User: An arginine stands out among the alanines and leucines of a helix in my target, the THUMP domain of Thermus thermophilus tRNA (guanine(6)-N2)-methyltransferase. What does a nanobody need to bind there?

The target sequence: EALGLRLAHHLVLFRARLLLSREDPLGALERAALALPWPELEGAGSFRVEARREGEHPFTSPEVERRVGEALHRAYGVPVDLKRPAVRVRVDVRGEEAFLGVQL

The starting nanobody: EVQLVESGGGLVQPGGSLRLSCAASGFTSSIAATGWFRQAPGQEREFVALIYKPIGFTDYEDSAKGRFTISRDNAKNTVYLQMNSLKPEDTGVYFCAARSIDFRIEDEKKYWGQGTQVTVSS

Predicted structure:
């Protein structure tokens, strides 16, 4: 499991780990993203959010990507580029835990 | 543990201004966002304004936009709500609220102040 994750992913600097709200998990992710510093987004030409999920959830990876992406776009003013983003924000959801960070 | 103390409420005429302060003490490094809610008699608390700590991102309820400004003085661990062009409908108890994120124990915690009365009346 850990080796497979390493082989499948670039190095990710995770800045936060949290237990997801059962009542409003997408809202909790949005609030966590807005509560974190993202120095990589200041002055960036573009970004995207990439979400990965392990387990069953009442939301999809695209819903996470859209919710967090819209929040960070509003906060930092950086355009979204899904194909060639300058900055990749990662949101990994594992069961009831979520991890937020930046792909290096 | 975080403690919040509001001040700056009072009686003001329509069109007037007030500046509310919310001083935070205790474990303030855990605070991710601070904001204001208000409650008129017989009503539920309503969101007014919020500021996020890292870059100062702000959000306002619709009727506050253009009239209220939320700001933060990090050196004093204090958040302000500058309220201009006040209307009788702004009357209520204004509560400071803060959210902390504690990834080891719980997903989020909220803290509330005691409230400060704002009365907009002739």
């Amino acid at each position: 499991e850990a080796l497979g994750l390493r082989l499948a992913h670039h190095l990710v600097l995770f800045r936060a780990r949290l237990l997801l709200s059962r009542e409003d998990p997408l809202g909790a992710l949005e609030r966590a993203a807005l509560a974190l510093p993202w120095p990589e987004l200041e002055g960036a030409g573009s970004f995207r959010v990439e979400a990965r999920r392990e387990g069953e959830h009442p939301f999809t990876s695209p819903e996470v990507e859209r919710r967090v992406g819209e929040a960070l776009h509003r906060a930092y003013g950086v355009p979204v580029d899904l194909k060639r983003p300058a900055v990749r924000v990662r949101v990994d959801v594992r069961g009831e835990e979520a991890f937020l960070g930046v792909q290096l | 543990e975080v403690q919040l103390v509001e001040s700056g409420g009072g009686l003001v005429q329509p069109g007037g201004s007030l500046r509310l302060s919310c001083a935070a003490s205790g474990f303030t490094s855990s605070i991710a966002a601070t904001g204001w809610f208000r409650q008129a008699p017989g009503q539920e608390r309503e969101f007014v304004a919020l500021i996020y700590k890292p870059i100062g991102f702000t959000d306002y309820e619709d009727s506050a936009k253009g009239r209220f400004t939320i700001s933060r003085d990090n050196a004093k661990n204090t958040v302000y709500l500058q309220m201009n062009s006040l209307k009788p409908e702004d009357t209520g108890v204004y509560f400071c609220a803060a959210r902390s994120i504690d990834f080891r124990i719980e997903d989020e915690k909220k803290y509330w102040g005691q409230g400060t009365q704002v009365t907009v009346s002739s």

Reply: That residue, target Arg31, lies between a strand that meets the nanobody's CDR3 and a largely hydrophobic helical patch that meets CDR2. All structures and binding effects here are computed predictions, not measurements. Numbering is sequential along each chain, with no antibody scheme.

User: In CDR3, Phe103 rests on target Ala16, and Asp107 on target Leu19. What does F103D/D107L do?

Reply: The variant is predicted to bind more weakly than the start, and it has no reliable pose. Trading a ring for a charge may cost hydrophobic contact, but the two mutations cannot be judged separately.

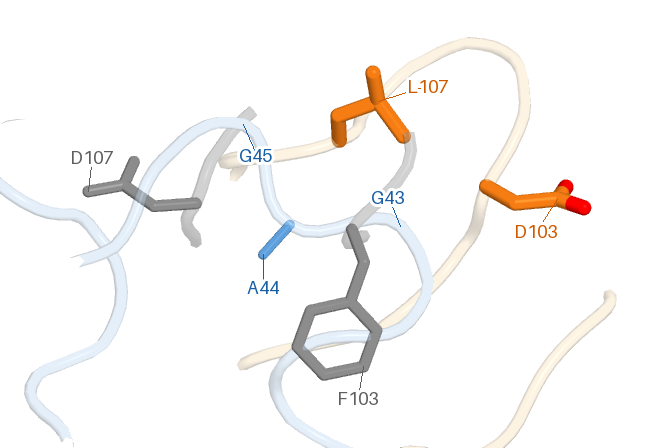
F103D/D107L near target Gly43, Ala44 and Gly45, with the old binder overlaid on the new pose, old side chains gray, new ones orange and target residues blue. Each close-up shows one of several predicted models, with close polar atoms joined by dashes; the discussion ignores those that don't recur across predictions.

User: Binder Tyr52 lies against target Leu34 and Ala35. What about Y52V?

Reply: Predicted affinity decreases, and the nanobody's placement becomes uncertain. Valine is probably too short to cover the helix as the ring does.

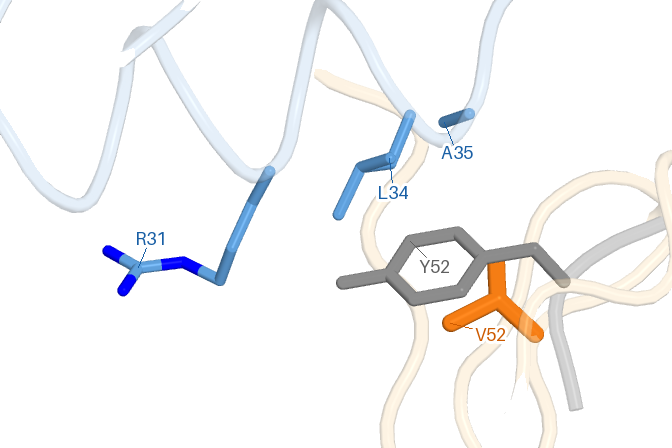
Y52V with target Arg31, Leu34 and Ala35.

User: Binder Arg99 touches target Arg31, putting two positive charges close together. How does R99V fare?

Reply: It is predicted to bind more weakly, so the start remains the current lead. There is no dependable pose to inspect, but the long side chain's packing may outweigh the repulsion.

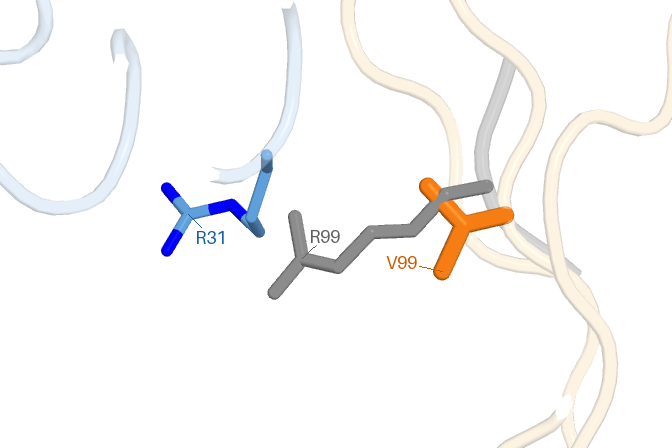
R99V beside target Arg31.

User: Binder Pro54 contacts target Ala35 and Leu36, while binder Glu106 has no consistent partner. What happens with P54R/E106G?

Reply: Predicted affinity increases greatly, and this becomes the current lead. Arg54 reaches target Pro37, and Gly106 forms a backbone-to-backbone hydrogen bond with target Leu19. Binder Ile105 gains a backbone hydrogen bond to target Arg17, while binder Ile55 gains target Leu34 and loses Ala75. Glycine's flexibility may let CDR3 settle along the target strand, though neither mutation can be credited alone.

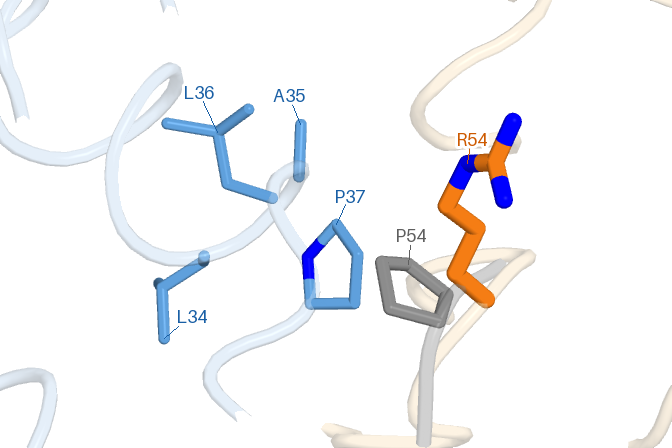
P54R with target Leu34, Ala35, Leu36 and Pro37.

User: Binder Arg99 still sits against target Arg31 in this lead. What does R99N give?

Reply: This variant is predicted to bind more weakly. Asn99 only grazes Arg31, and binder Ile55 leaves target Leu34, although binder Gly106 adds a backbone hydrogen bond with target Arg17. As with valine, losing reach seems to cost more than removing the charge saves.

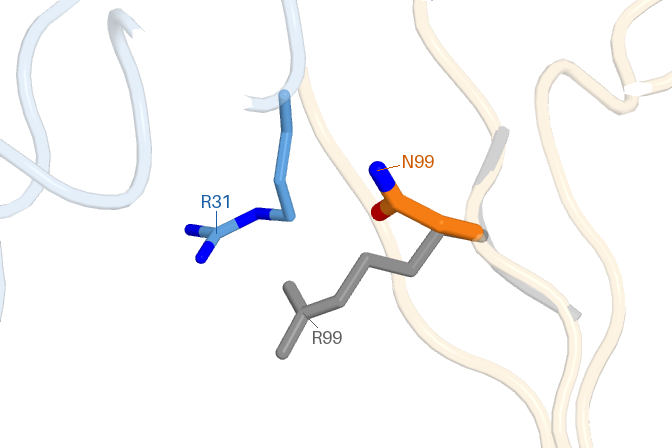
R99N beside target Arg31.

User: Binder Asp107 now just brushes target Leu19. And D107E?

Reply: Predicted affinity increases slightly, so Glu107 joins the current lead. It keeps the charge and adds a methylene, but its contact with Leu19 stays marginal, leaving the small gain unexplained.

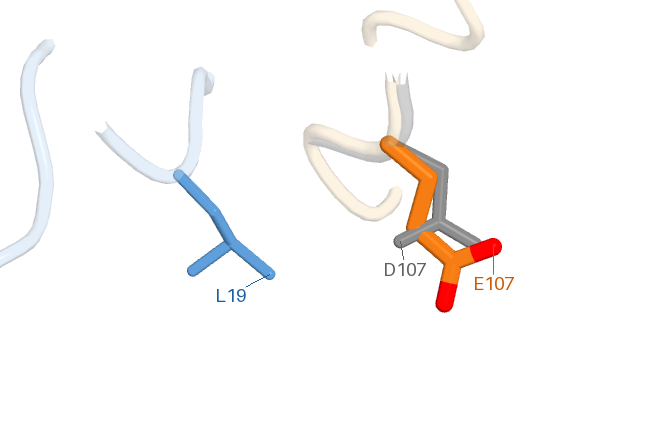
D107E beside target Leu19.

User: Binder Arg54 leans on target Pro37, and binder Lys110 makes no lasting contact. What comes of R54F/K110I?

Reply: The pair is predicted to bind much more weakly. Phe54 still meets Pro37, Ile110 finds no partner, and binder Glu108 picks up target Leu18. However, CDR2 loses three contacts present in the lead: Tyr52 with target Arg31, Ile55 with target Leu34, and the salt bridge from Asp59 to target Arg74. Either mutation could be shifting how that loop sits.

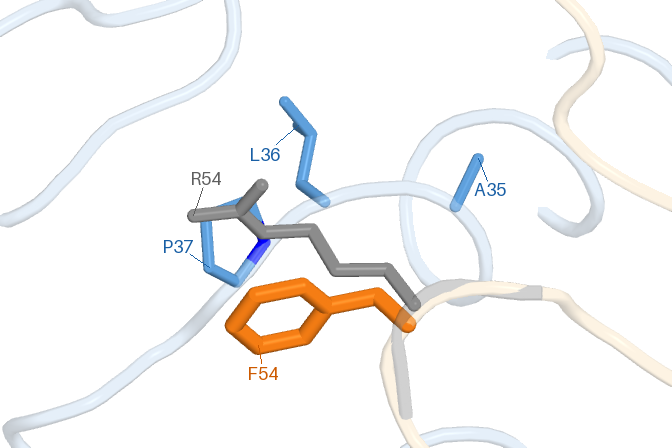
R54F with target Ala35, Leu36 and Pro37.

User: Binder Lys53, in CDR2, has no stable contact with the target. Does K53M change anything?

Reply: It is predicted to bind more tightly and becomes the current lead. Met53 makes no stable contact either, so the interface offers no direct explanation. Removing a positive charge near an arginine-rich site might help, as might a change in loop shape.

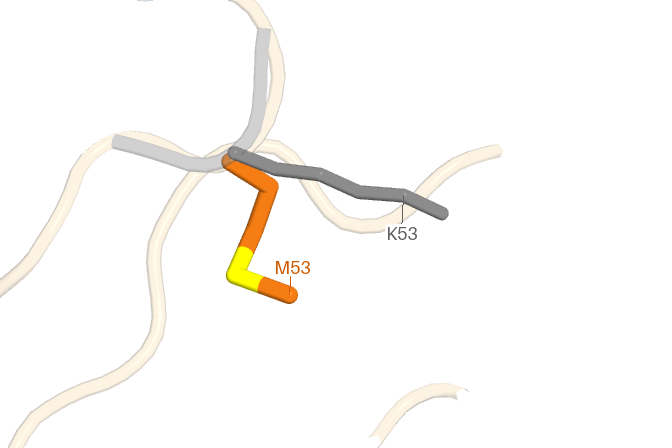
K53M, with no target residue close enough to draw.

User: Binder Glu108 forms a salt bridge with target Arg31. What is the effect of E108K?

Reply: Predicted affinity decreases sharply, and no trustworthy pose emerges. Lysine replaces an attraction to Arg31 with a likely repulsion, which suggests that this salt bridge anchors CDR3.

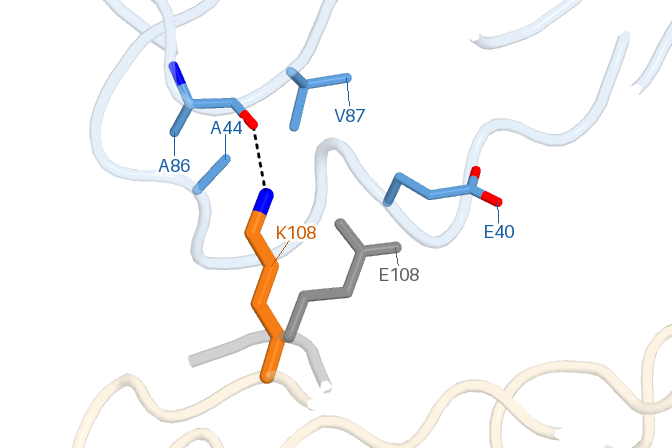
E108K near target Glu40, Ala44, Ala86 and Val87, with the old binder overlaid on the new pose.

User: Binder Phe103 now nestles among target Ala16, Ala32, Ala35 and Leu36, and its backbone hydrogen bonds to that of target Arg17. How about F103Y?

Reply: The variant is predicted to bind far more weakly. Tyr103 keeps Ala16 and Leu36 but loses both helix alanines and the backbone bond, although binder Arg104 gains a backbone hydrogen bond to Arg17. The nonpolar pocket between strand and helix probably has neither room nor a partner for the added hydroxyl.

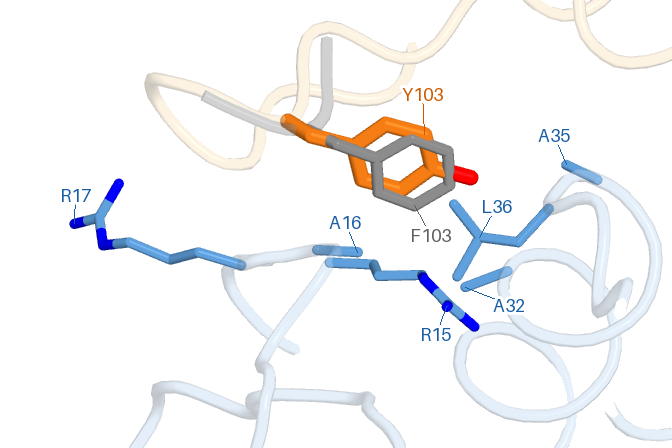
F103Y among target Ala16, Arg17, Ala32, Ala35 and Leu36.

User: Binder Tyr52 covers target Arg31, Leu34 and Ala35, while binder Phe57 covers target Leu34, Arg74 and Ala75. What does Y52A/F57H do?

Reply: There is a large decrease in predicted affinity. Ala52 retains only Leu34, and His57 hydrogen bonds to Arg74 but loses Ala75. Binder Ala33, Arg54 and Ile55 pick up contacts, yet the Asp59 salt bridge and the Phe103 backbone bond to the target disappear. Lost aromatic surface is a plausible cause, consistent with Y52V, but the histidine's share is unknown.

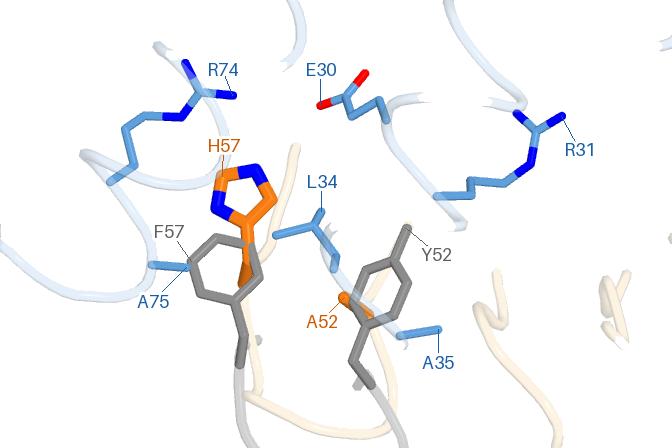
Y52A/F57H with target Arg31, Leu34, Ala35, Arg74 and Ala75.

User: Binder Arg104 makes only glancing contact with target Arg17. What about R104F?

Reply: Predicted affinity is essentially unchanged, and the lead keeps arginine. Phe104 makes a backbone hydrogen bond to Arg17. Since such different residues fare alike, this side chain probably contributes little.

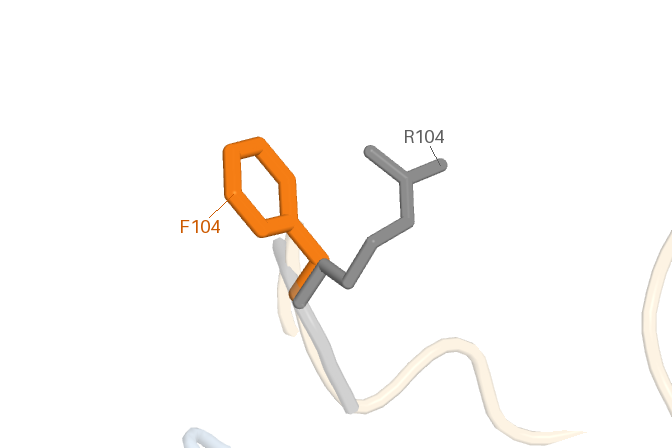
R104F, with no target residue near enough to be shown.

User: How does Y52W fare, given that binder Tyr52 spans target Arg31, Leu34 and Ala35?

Reply: It is predicted to bind much more weakly. Trp52 touches the same three residues, but binder Ile55 and Phe57 both lose Leu34, and binder Asp59 loses its salt bridge with target Arg74. The larger ring may prop the rest of CDR2 away from the target. Taken with the smaller replacements, this suggests that tyrosine's size suits the spot.

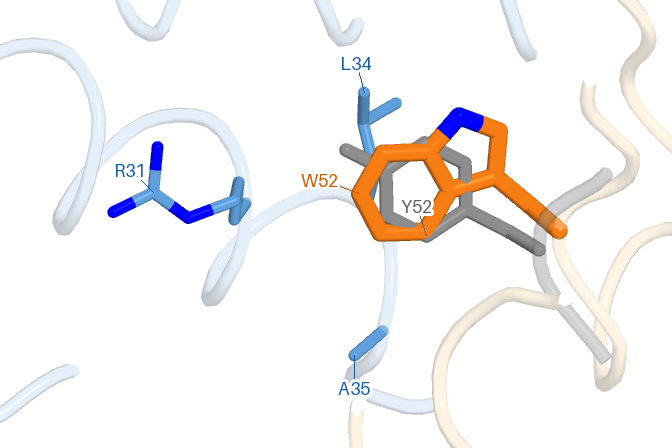
Y52W with target Arg31, Leu34 and Ala35.

User: And R54K, where binder Arg54 meets target Pro37?

Reply: The variant is predicted to bind about as tightly as the lead, so Arg54 stays. Lys54 keeps the Pro37 contact, and either long, flexible, positive side chain appears to serve beside this target loop.

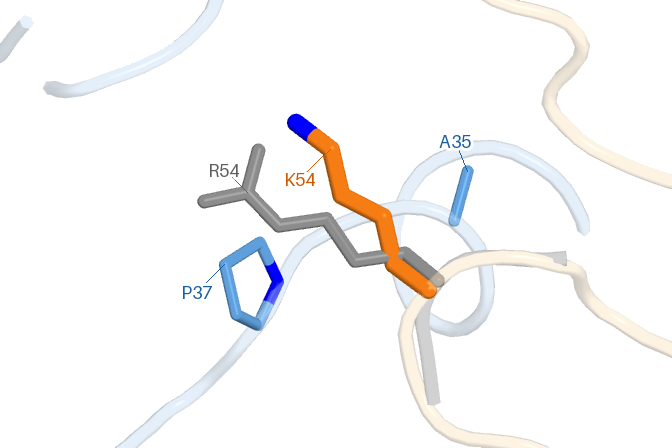
R54K with target Ala35 and Pro37.

User: Binder Ile105 and Gly106 make backbone hydrogen bonds to target Arg17 and Leu19, respectively. What follows from I105W/G106L?

Reply: Predicted affinity decreases steeply, and the complex has no well-defined arrangement. Added bulk or the loss of glycine's flexibility may keep CDR3 from lying along the strand, though either mutation could be responsible.

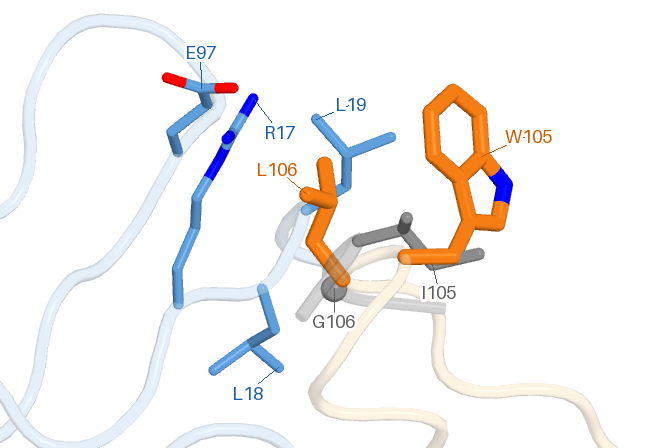
I105W/G106L with target Arg17, Leu18, Leu19 and Glu97.

User: Binder Ile55 rests on target Leu34. What does I55W bring?

Reply: Predicted affinity stays about level, and isoleucine is kept. Trp55 hydrogen bonds to the Leu34 backbone and lies against target Leu34, Ala75 and Tyr76. Binder Tyr52 gains target Glu30, and binder Ala33 gains target Arg31. In exchange, Tyr52 loses target Ala35, binder Arg54 loses target Pro37, and binder Phe103 loses its backbone bond with target Arg17. The gains and losses seem to cancel.

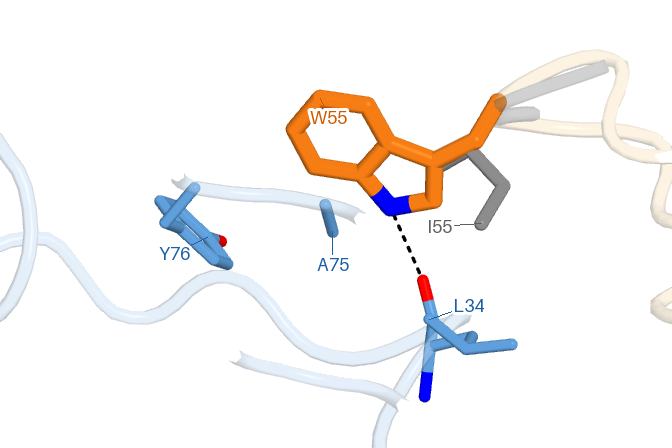
I55W with target Leu34, Ala75 and Tyr76, with the old binder overlaid on the new pose.

User: Which design comes out best overall?

Reply: The one carrying K53M/P54R/E106G/D107E. It is predicted to bind far more tightly than the start, and its interface is modelled with confidence.

Its sequence: EVQLVESGGGLVQPGGSLRLSCAASGFTSSIAATGWFRQAPGQEREFVALIYMRIGFTDYEDSAKGRFTISRDNAKNTVYLQMNSLKPEDTGVYFCAARSIDFRIGEEKKYWGQGTQVTVSS

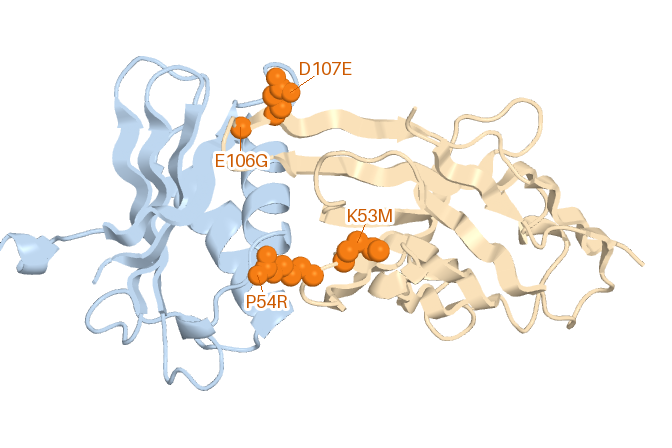
The whole final complex, with the target pale blue, the binder pale orange and the side chains that differ from the start as orange spheres.

User: What does this target want from a binder?

Reply: In CDR3, the predictions favor Phe103 in the nonpolar pocket and the negative charge of Glu108 against target Arg31. They also favor a backbone that hydrogen bonds along target Arg17 and Leu19, as it does with Ile105 and Gly106. Binder Arg99 is preferred to shorter neutral residues despite its charge.

In CDR2, they favor Tyr52 and Phe57 around target Leu34, a hydrophobic residue at 55, and Asp59 paired with target Arg74. Arginine or lysine suits binder position 54. Methionine is preferred to lysine at 53, glutamate has a slight edge at 107, and position 104 looks tolerant.

They argue against a hydroxyl on the ring at 103, a positive charge at 108, and a smaller or larger residue at 52. Less certainly, because the evidence comes from paired mutations, they also disfavor added bulk at 105 and 106.